Designing a helical minibinder for a Corallococcus DUF4398 protein

The target is a DUF4398 domain-containing protein from Corallococcus, possibly just one domain of it. Its site is mostly helical: one stretch mixes hydrophobic and charged side chains, and a later region adds a tryptophan among many polar residues. The binder has 63 residues and meets the site with two helices.

Target sequence: MTPSQQTTQGTQQAQTTQRPPDANAAAMNEEVTRLRQHIADLEQEMEARDTRATERTQAVQSQVDTHEQRAYEAERARQQRLARIQSGGQWMLAADQALEQGELDVDNALDIADQDFSVVGQSASTYGQGSVVVNSQRIRAQIAYARDAANRRDIYAARIALQTAGEELRLARAASLERAGTSNSLLNP

Starting binder: MKSLREEIDEAFSAAASLKRTIRAKKKSSPEDEELLEEIAEARKRLAELRKRLDRLEEEAARQ

The predicted pose of the binder on its target:
């Protein structure tokens, strides 16, 4: 992902009064600085989106009566839950593929997946989808177990936990697809 | 053209790569510890960005 593929073998001991700059340490510092600047740029874009979202929300609320708005919001929340389930599944798959290749540092992928299923659970709770709440809680528990196993260097246990989470994901997705008018089963056969 | 969510996810992946590179060193230095702290803060900011994007997309879904 990042262009920072330069890796330094070993670091000279710091704390000397003579600190010759080495290219790998400087390159790493520059990459972290780039990351922080990129995040700042994304935060600015988010502010612009907040403004546009507020304007759109006000316009929609003036045009929809309470019953139709609630049905519309529930359907949109269901679609958002499905999108978050897909995102969390993709990040769990990325973590599993990294583990398959021997990479143990899967914390960021698992954190993103955990956040996705936290959102699924909160949305499901708001809209009375009790089975999806349970599914998301179980997925998050397995993600935590996978993280702990990876930190112990136990790839097998980590992958079993992610496969178990994948089974719960299919239940959560199936429950979230249940409503009038759709039978899209092409995602994640 | 990448969506904002895709850019946030790519930034998470970049943070993971940087952390892995620093932890592969056999000896840590005070500079390495500082960089790890900066990466942890960046990850926290990215998590907050995802939460904000979630709220924006939820609000847009209500329109």
């Amino acid at each position: 992902m990042t262009p920072s593929q330069q890796t330094t073998q070993g670091t000279q001991q710091a704390q000397t009064t003579q600190r010759p700059p080495d290219a790998n340490a400087a390159a790493m510092n520059e990459e972290v600085t780039r990351l922080r600047q990129h995040i700042a740029d994304l935060e600015q874009e988010m502010e612009a989106r907040d403004t546009r979202a507020t304007e759109r929300t006000q316009a929609v609320q003036s045009q929809v009566d309470t019953h139709e708005q609630r049905a519309y919001e529930a359907e949109r929340a269901r679609q958002q839950r499905l999108a978050r389930i897909q995102s969390g599944g993709q990040w769990m798959l990325a973590a599993d593929q990294a583990l398959e290749q021997g990479e143990l540092d899967v914390d960021n992928a698992l954190d993103i997946a955990d956040q996705d299923f936290s959102v699924v659970g909160q949305s499901a709770s708001t809209y009375g989808q009790g089975s999806v709440v349970v599914n998301s809680q179980r997925i998050r528990a397995q993600i935590a177990y996978a993280r702990d196993a990876a930190n112990r260097r136990d790839i097998y246990a980590a992958r079993i936990a992610l496969q178990t989470a994948g089974e719960e994901l299919r239940l959560a997705r199936a429950a979230s697809l249940e409503r009038a008018g759709t039978s899209n089963s092409l995602l994640n056969p | 053209m990448k969506s904002l969510r895709e850019e946030i996810d790519e930034a998470f992946s970049a943070a993971a790569s940087l952390k892995r590179t620093i932890r592969a060193k056999k000896k840590s230095s005070p500079e390495d510890e500082e960089l790890l702290e900066e990466i942890a803060e960046a990850r926290k900011r990215l998590a907050e960005l995802r939460k904000r994007l979630d709220r924006l997309e939820e609000e847009a879904a209500r329109q």

All structures and binding outcomes here come from a computer model's assessment of each interface, not from measurement. Each mutant is made from and compared with the parent sequence, meaning the best design so far. Changes always refer to binder residues.

1. What does p.Arg45Trp do in the second helix? Predicted binding is greatly reduced. Binder Arg45 lies against target Ile39 and forms a salt bridge with Glu43, despite the like charge of target Arg36 nearby. Tryptophan is bulky and cannot make that bridge, which may be why the mutant has no reliable placement.

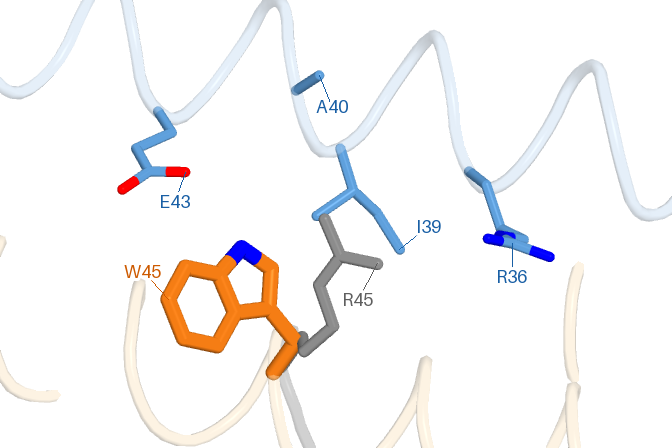
Close-up of p.Arg45Trp with target Arg36, Ile39 and Glu43, showing the old side chain in gray, the new in orange and target residues in blue. These views use one predicted model apiece and draw its polar contacts as dashes; the description keeps to bonds found in a majority of the models.

2. How does the neighbouring p.Leu46Phe fare? The mutant is expected to be a much weaker binder. Binder Leu46 rests on target Ile39, but with phenylalanine the model cannot settle on a complex. A rigid ring may not fit where leucine does.

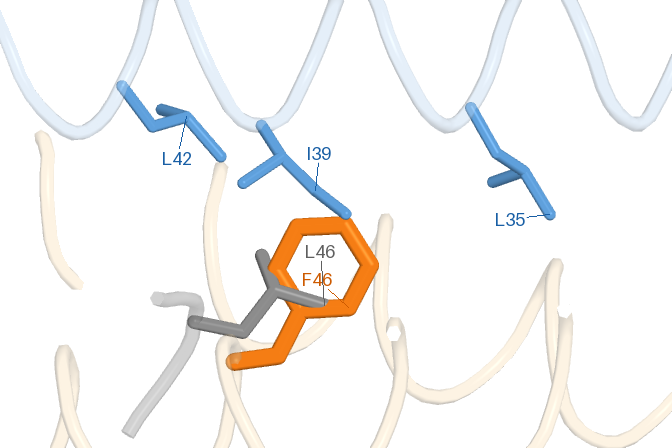
p.Leu46Phe beside target Leu35, Ile39 and Leu42.

3. What follows from p.Phe12Glu in the first helix? Predicted binding is essentially unchanged, and the parent sequence stays. Binder Phe12 touches target Ile112, whereas glutamate finds no lasting partner. The binder shifts and its Glu7 gains a hydrogen bond to target His38, so either the lost contact matters little or the new one compensates.

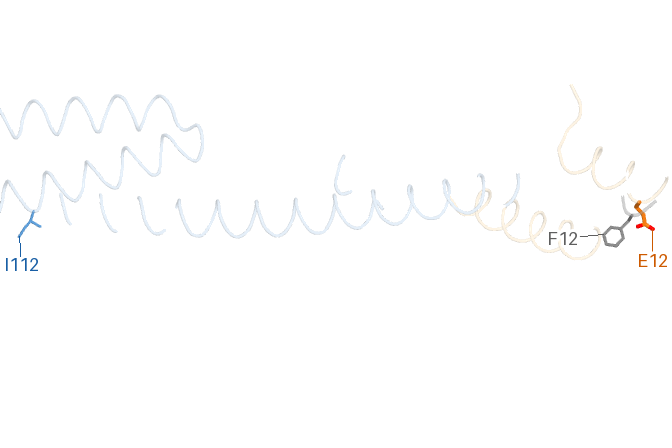
p.Phe12Glu with target Ile112.

4. What is the joint effect of p.Leu18Thr + p.Lys25Leu + p.Glu59Tyr? Predicted binding is reduced, and the binder's position becomes uncertain. In the parent sequence, Leu18 nestles against target Met28, Glu31 and Val32, while loop Lys25 and second-helix Glu59 make no consistent contact. Putting small, polar threonine on that largely hydrophobic patch is a plausible cause, though it is not tested alone.

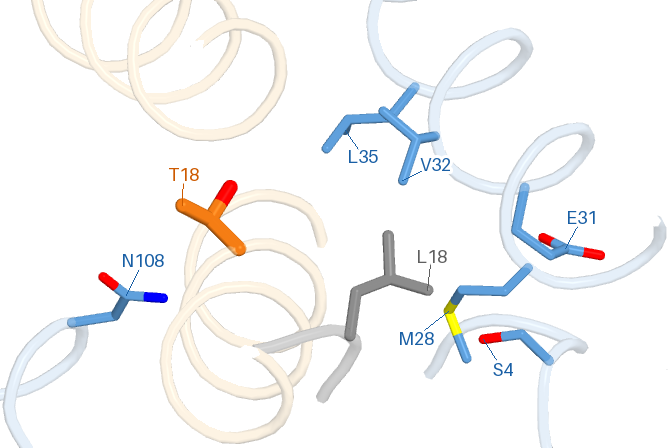
p.Leu18Thr laid onto the earlier pose, with target Met28, Glu31 and Val32.

5. What happens with p.Lys27Tyr in the binder's loop? A weaker binder is expected. Neither side chain engages the target steadily, and binder Arg5 comes to lean on target Arg84. These contacts do not explain the loss.

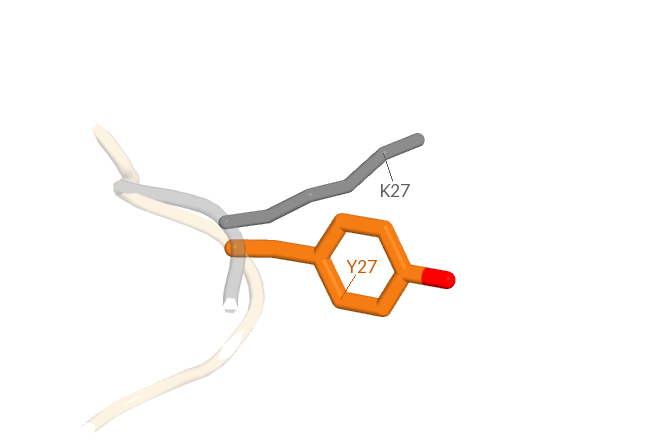
p.Lys27Tyr, with no target residue near enough to draw.

6. How does p.Arg5Met affect the first helix's interface? Predicted binding is sharply reduced, leaving no dependable binding mode. Binder Arg5 sits near the like charge of target Arg84, so a neutral replacement might be expected to relieve repulsion. The contacts offer no reason for the opposite result.

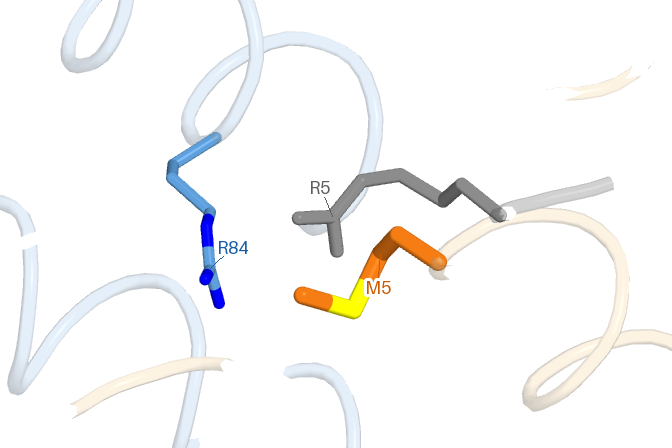
p.Arg5Met next to target Arg84.

7. What does p.Ala42Leu bring to the second helix? Predicted binding is improved, and this mutant becomes the parent sequence. Alanine reaches only target Leu35, while leucine also meets Arg36 and Ile39, probably filling spare room between the helices. Binder Arg45 no longer lies close to target Arg36, which may ease repulsion, although binder Leu35 loses touch with target Met28.

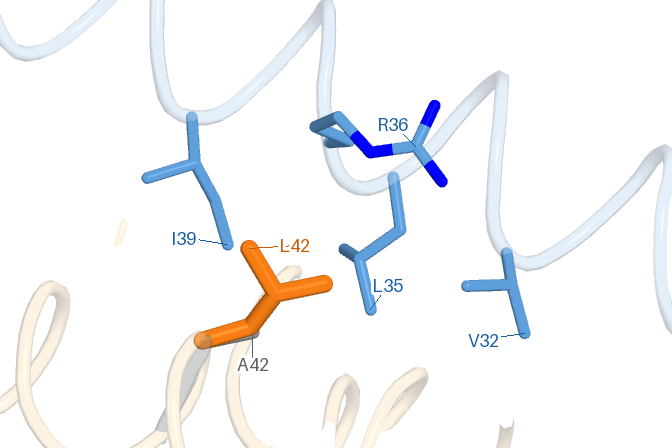
p.Ala42Leu among target Val32, Leu35, Arg36 and Ile39.

8. How does p.Arg45His compare with the new parent sequence? It is expected to be a far weaker binder. Histidine keeps the contact with target Ile39 but loses the salt bridge to Glu43. Being shorter and mostly uncharged, it is probably a poor partner for that acid.

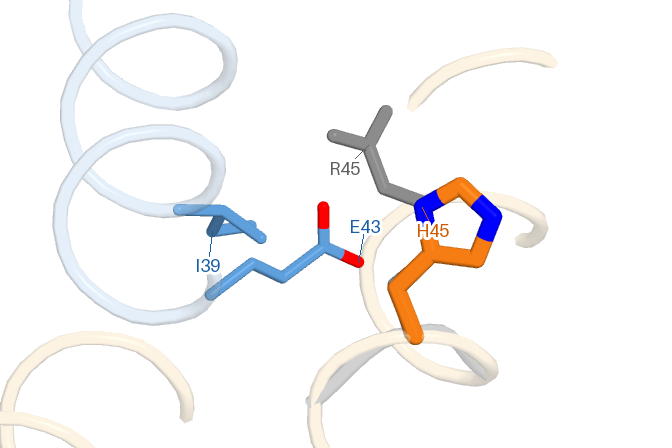
p.Arg45His with target Ile39 and Glu43.

9. What comes of p.Leu18Phe? Predicted binding is heavily reduced, and the model cannot place the binder with confidence. Phenylalanine is hydrophobic like leucine, so the patch formed by target Met28, Glu31 and Val32 seems sensitive to size and shape too.

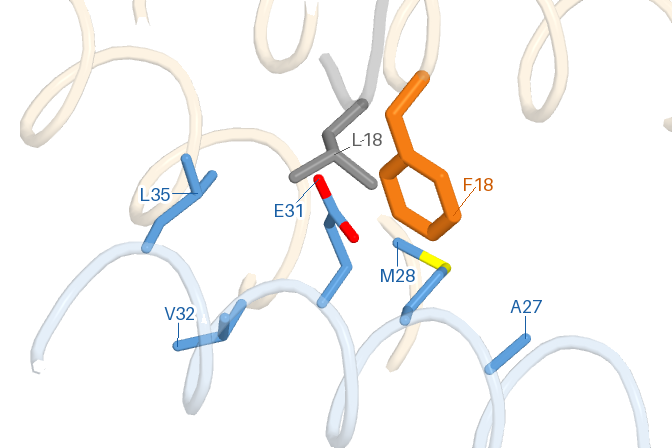
p.Leu18Phe facing target Met28, Glu31 and Val32.

10. How does p.Ile22Ser + p.Leu42Phe + p.Arg45Lys turn out? A much weaker binder is expected, with no trustworthy arrangement on the target. Serine offers less hydrophobic surface than first-helix Ile22 gives target Met28. Phenylalanine may crowd target Leu35, Arg36 and Ile39, and lysine keeps the charge but has less reach toward target Glu43. Their separate effects are unknown.

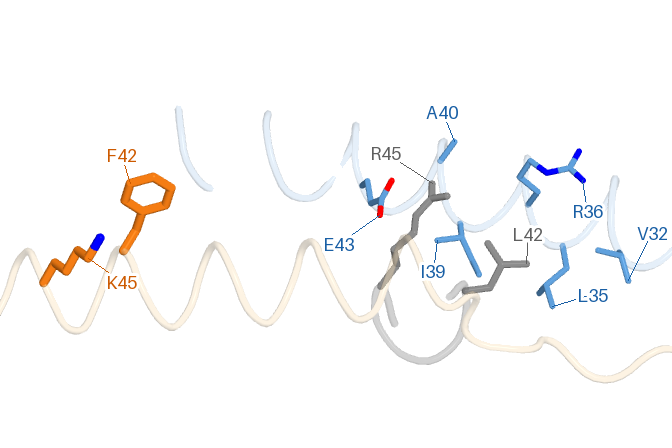
p.Leu42Phe + p.Arg45Lys laid onto the earlier pose, with target Leu35, Arg36, Ile39 and Glu43.

11. What does p.Ala11Val do in the first helix? Predicted binding is reduced. Alanine only grazes target Leu35 and His38, whereas valine presses against His38 and Ile39, and binder Thr21 parts from target Met28. The branched side chain may nudge the helix away, so added local contact need not help overall.

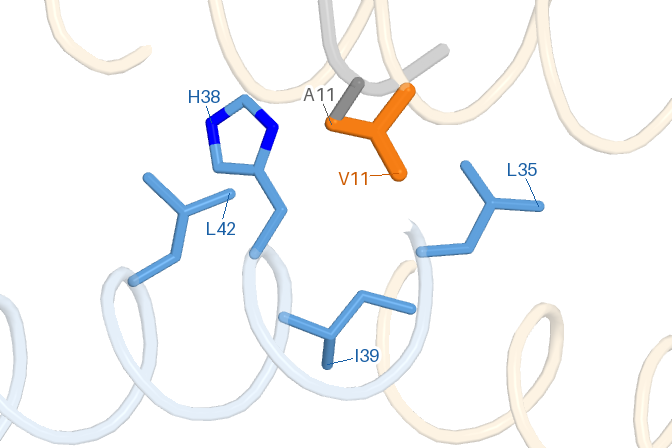
p.Ala11Val near target Leu35, His38, Ile39 and Leu42.

12. What is the result of p.Leu49Phe? The mutant is expected to be a far weaker binder, and its docking is unresolved. Leu49, in the binder's second helix, fits against target Leu42, Glu43 and Met46. An aromatic ring is probably too bulky for that space.

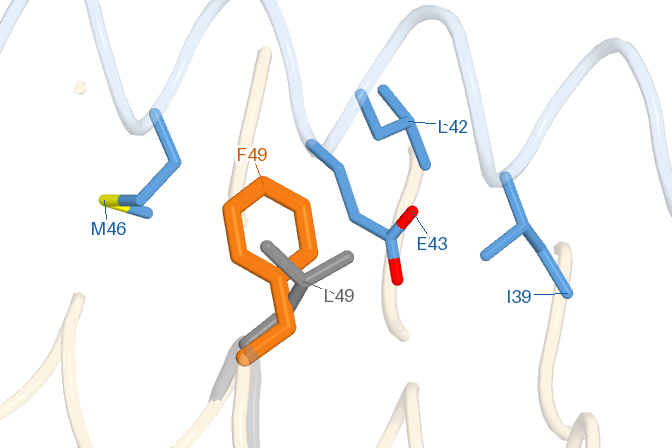
p.Leu49Phe laid onto the earlier pose, with target Leu42, Glu43 and Met46.

13. What about p.Arg45Leu + p.Leu49Ile + p.Leu56His, all in the second helix? Predicted binding is reduced. Binder Leu45 keeps target Ile39 but cannot bridge to Glu43, and binder Ile49 keeps target Leu42 and Glu43 but misses Met46. Binder Arg52 also loses its bridge to target Glu47. In return, binder His56 adds contact with target Met46 and a hydrogen bond to Asp50, and binder Ile8 meets target Leu42. The losses apparently outweigh the gains, but no single change can be blamed.

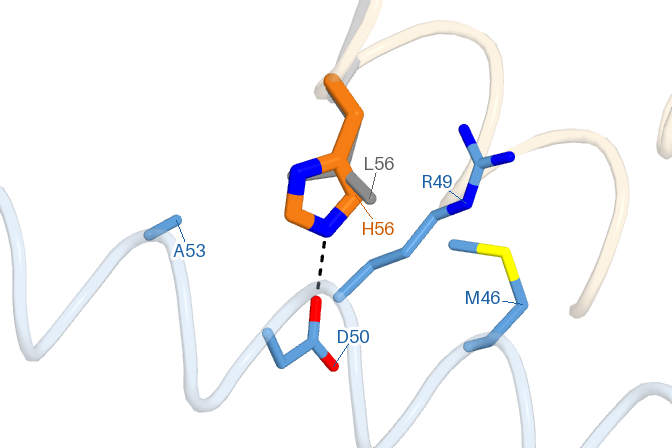
p.Leu56His with target Met46, Arg49, Asp50 and Ala53.

14. How does p.Leu53Val perform one turn along from binder Leu49? It is expected to be a weaker binder. Leucine lies against target Met46, which the shorter valine scarcely reaches. Binder Leu56 picks up contact with that methionine, apparently without making up the difference.

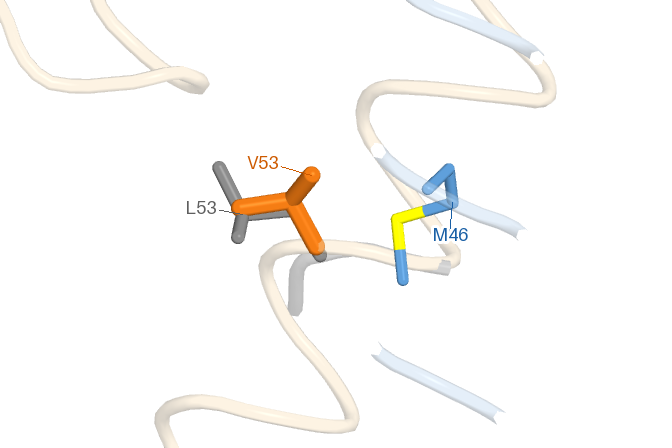
p.Leu53Val opposite target Met46.

15. What does p.Phe12Tyr do? Predicted binding is improved, and the change is carried forward. In the current parent sequence, Phe12 has no stable target contact, whereas tyrosine settles against target Trp91 and Ala94. Binder Asp9 also gains contact with target Trp91 and hydrogen bonds to both it and Ser87. A ring with a polar tip seems suited to this partly polar surface and may steady the first helix there.

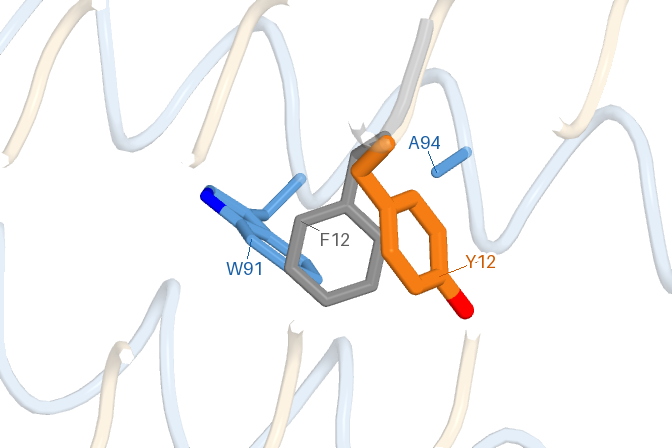
p.Phe12Tyr with target Trp91 and Ala94.

16. What is the effect of p.Leu4Asp + p.Asp9Val + p.Arg45Asn? Predicted binding is greatly reduced, and no convincing complex emerges. Aspartate puts a charge where binder Leu4 lies against target Leu42, Glu45, Met46 and Arg49. Valine cannot supply the side-chain hydrogen bonds to target Ser87 and Trp91, and asparagine cannot form the salt bridge to target Glu43. Any of these could contribute.

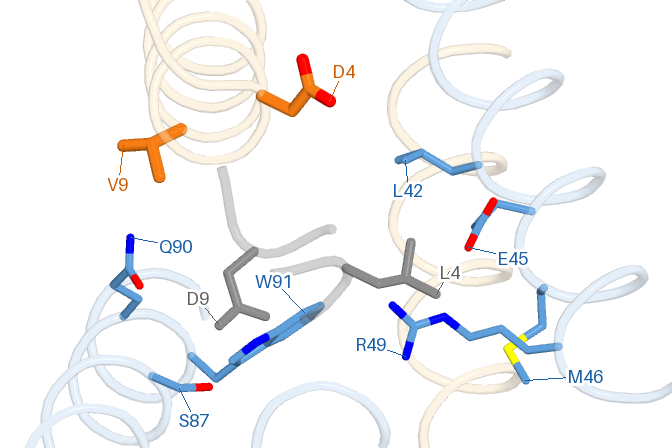
p.Leu4Asp + p.Asp9Val laid onto the earlier pose, with target Leu42, Met46, Ser87 and Trp91.

17. How does p.Ala16Thr + p.Glu34Arg + p.Ala60Glu fare? The mutant is expected to be a stronger binder and becomes the parent sequence. In the first helix, threonine rests on target Gln97, which alanine only brushes. In the second, binder Glu60 gains a salt bridge to target Arg49, while position 34 stays without a steady partner. Binder Arg20 now meets target Gln97 and Gln101, and binder Arg23 hydrogen bonds to the backbone of the latter, though binder Leu4 leaves target Arg49. A broader polar interface may explain the gain, which belongs to the changes together.

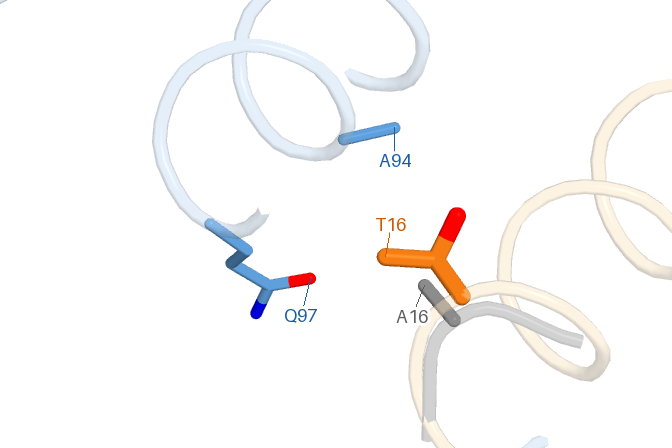
p.Ala16Thr beside target Ala94 and Gln97.

18. What happens with p.Glu57Tyr in the second helix? Predicted binding is reduced. Binder Glu57 forms salt bridges with target Arg49 and Arg84, whereas tyrosine only skims Arg84. The binder also loses its Glu60 bridge and Arg23 hydrogen bond, although its Leu4 regains target Arg49. These target arginines appear to favor an acidic partner.

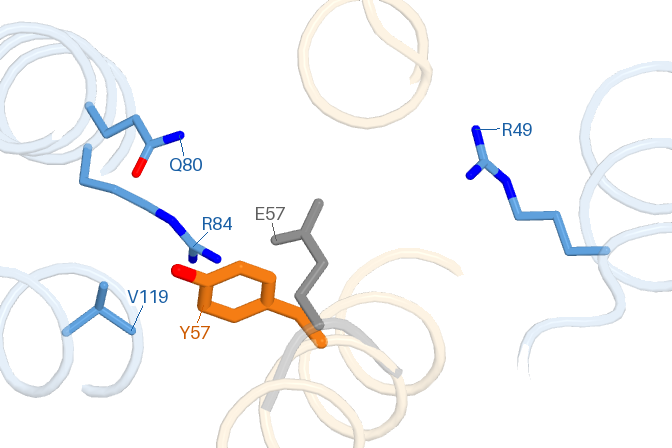
p.Glu57Tyr with target Arg49 and Arg84.

The best design overall is mutant 17, carrying p.Phe12Tyr + p.Ala16Thr + p.Glu34Arg + p.Ala42Leu + p.Ala60Glu. Its predicted binding is greatly improved over the start, and its interface is modelled with confidence.

Final binder: MKSLREEIDEAYSAATSLKRTIRAKKKSSPEDERLLEEIAELRKRLAELRKRLDRLEEEEARQ

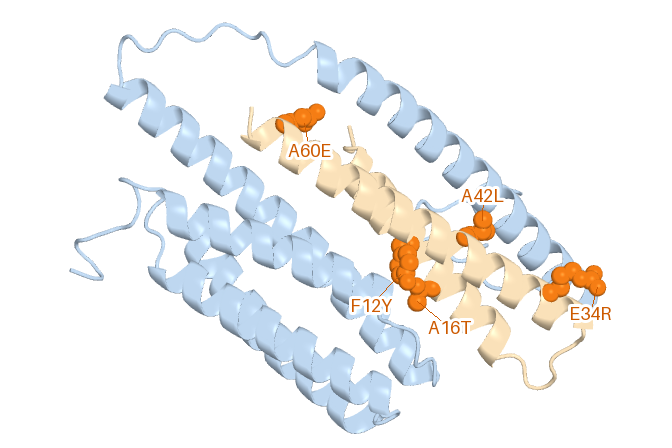
The whole final complex, with the target pale blue, the binder pale orange and side chains that differ from the start as orange spheres.

What does this target want from a binder? The predictions favor aliphatic side chains along the target stripe of Met28, Val32, Leu35, Ile39, Leu42 and Met46, with leucine at binder positions 18, 42, 46, 49 and 53 and a small alanine at 11. Binder Leu4 and Ile22 also lie on this stripe, though neither is tested alone.

Around that core, the predictions favor binder Arg45 opposite target Glu43, binder Glu57 opposite target Arg49 and Arg84, and binder Tyr12 against target Trp91, supported by hydrogen bonds from binder Asp9. The binder's Thr16, Arg34 and Glu60 are favored as a set. They disfavor aromatic rings at binder positions 18, 45, 46, 49 and 57, valine at 11 or 53, and, for reasons the contacts leave unclear, methionine at 5 or tyrosine at 27.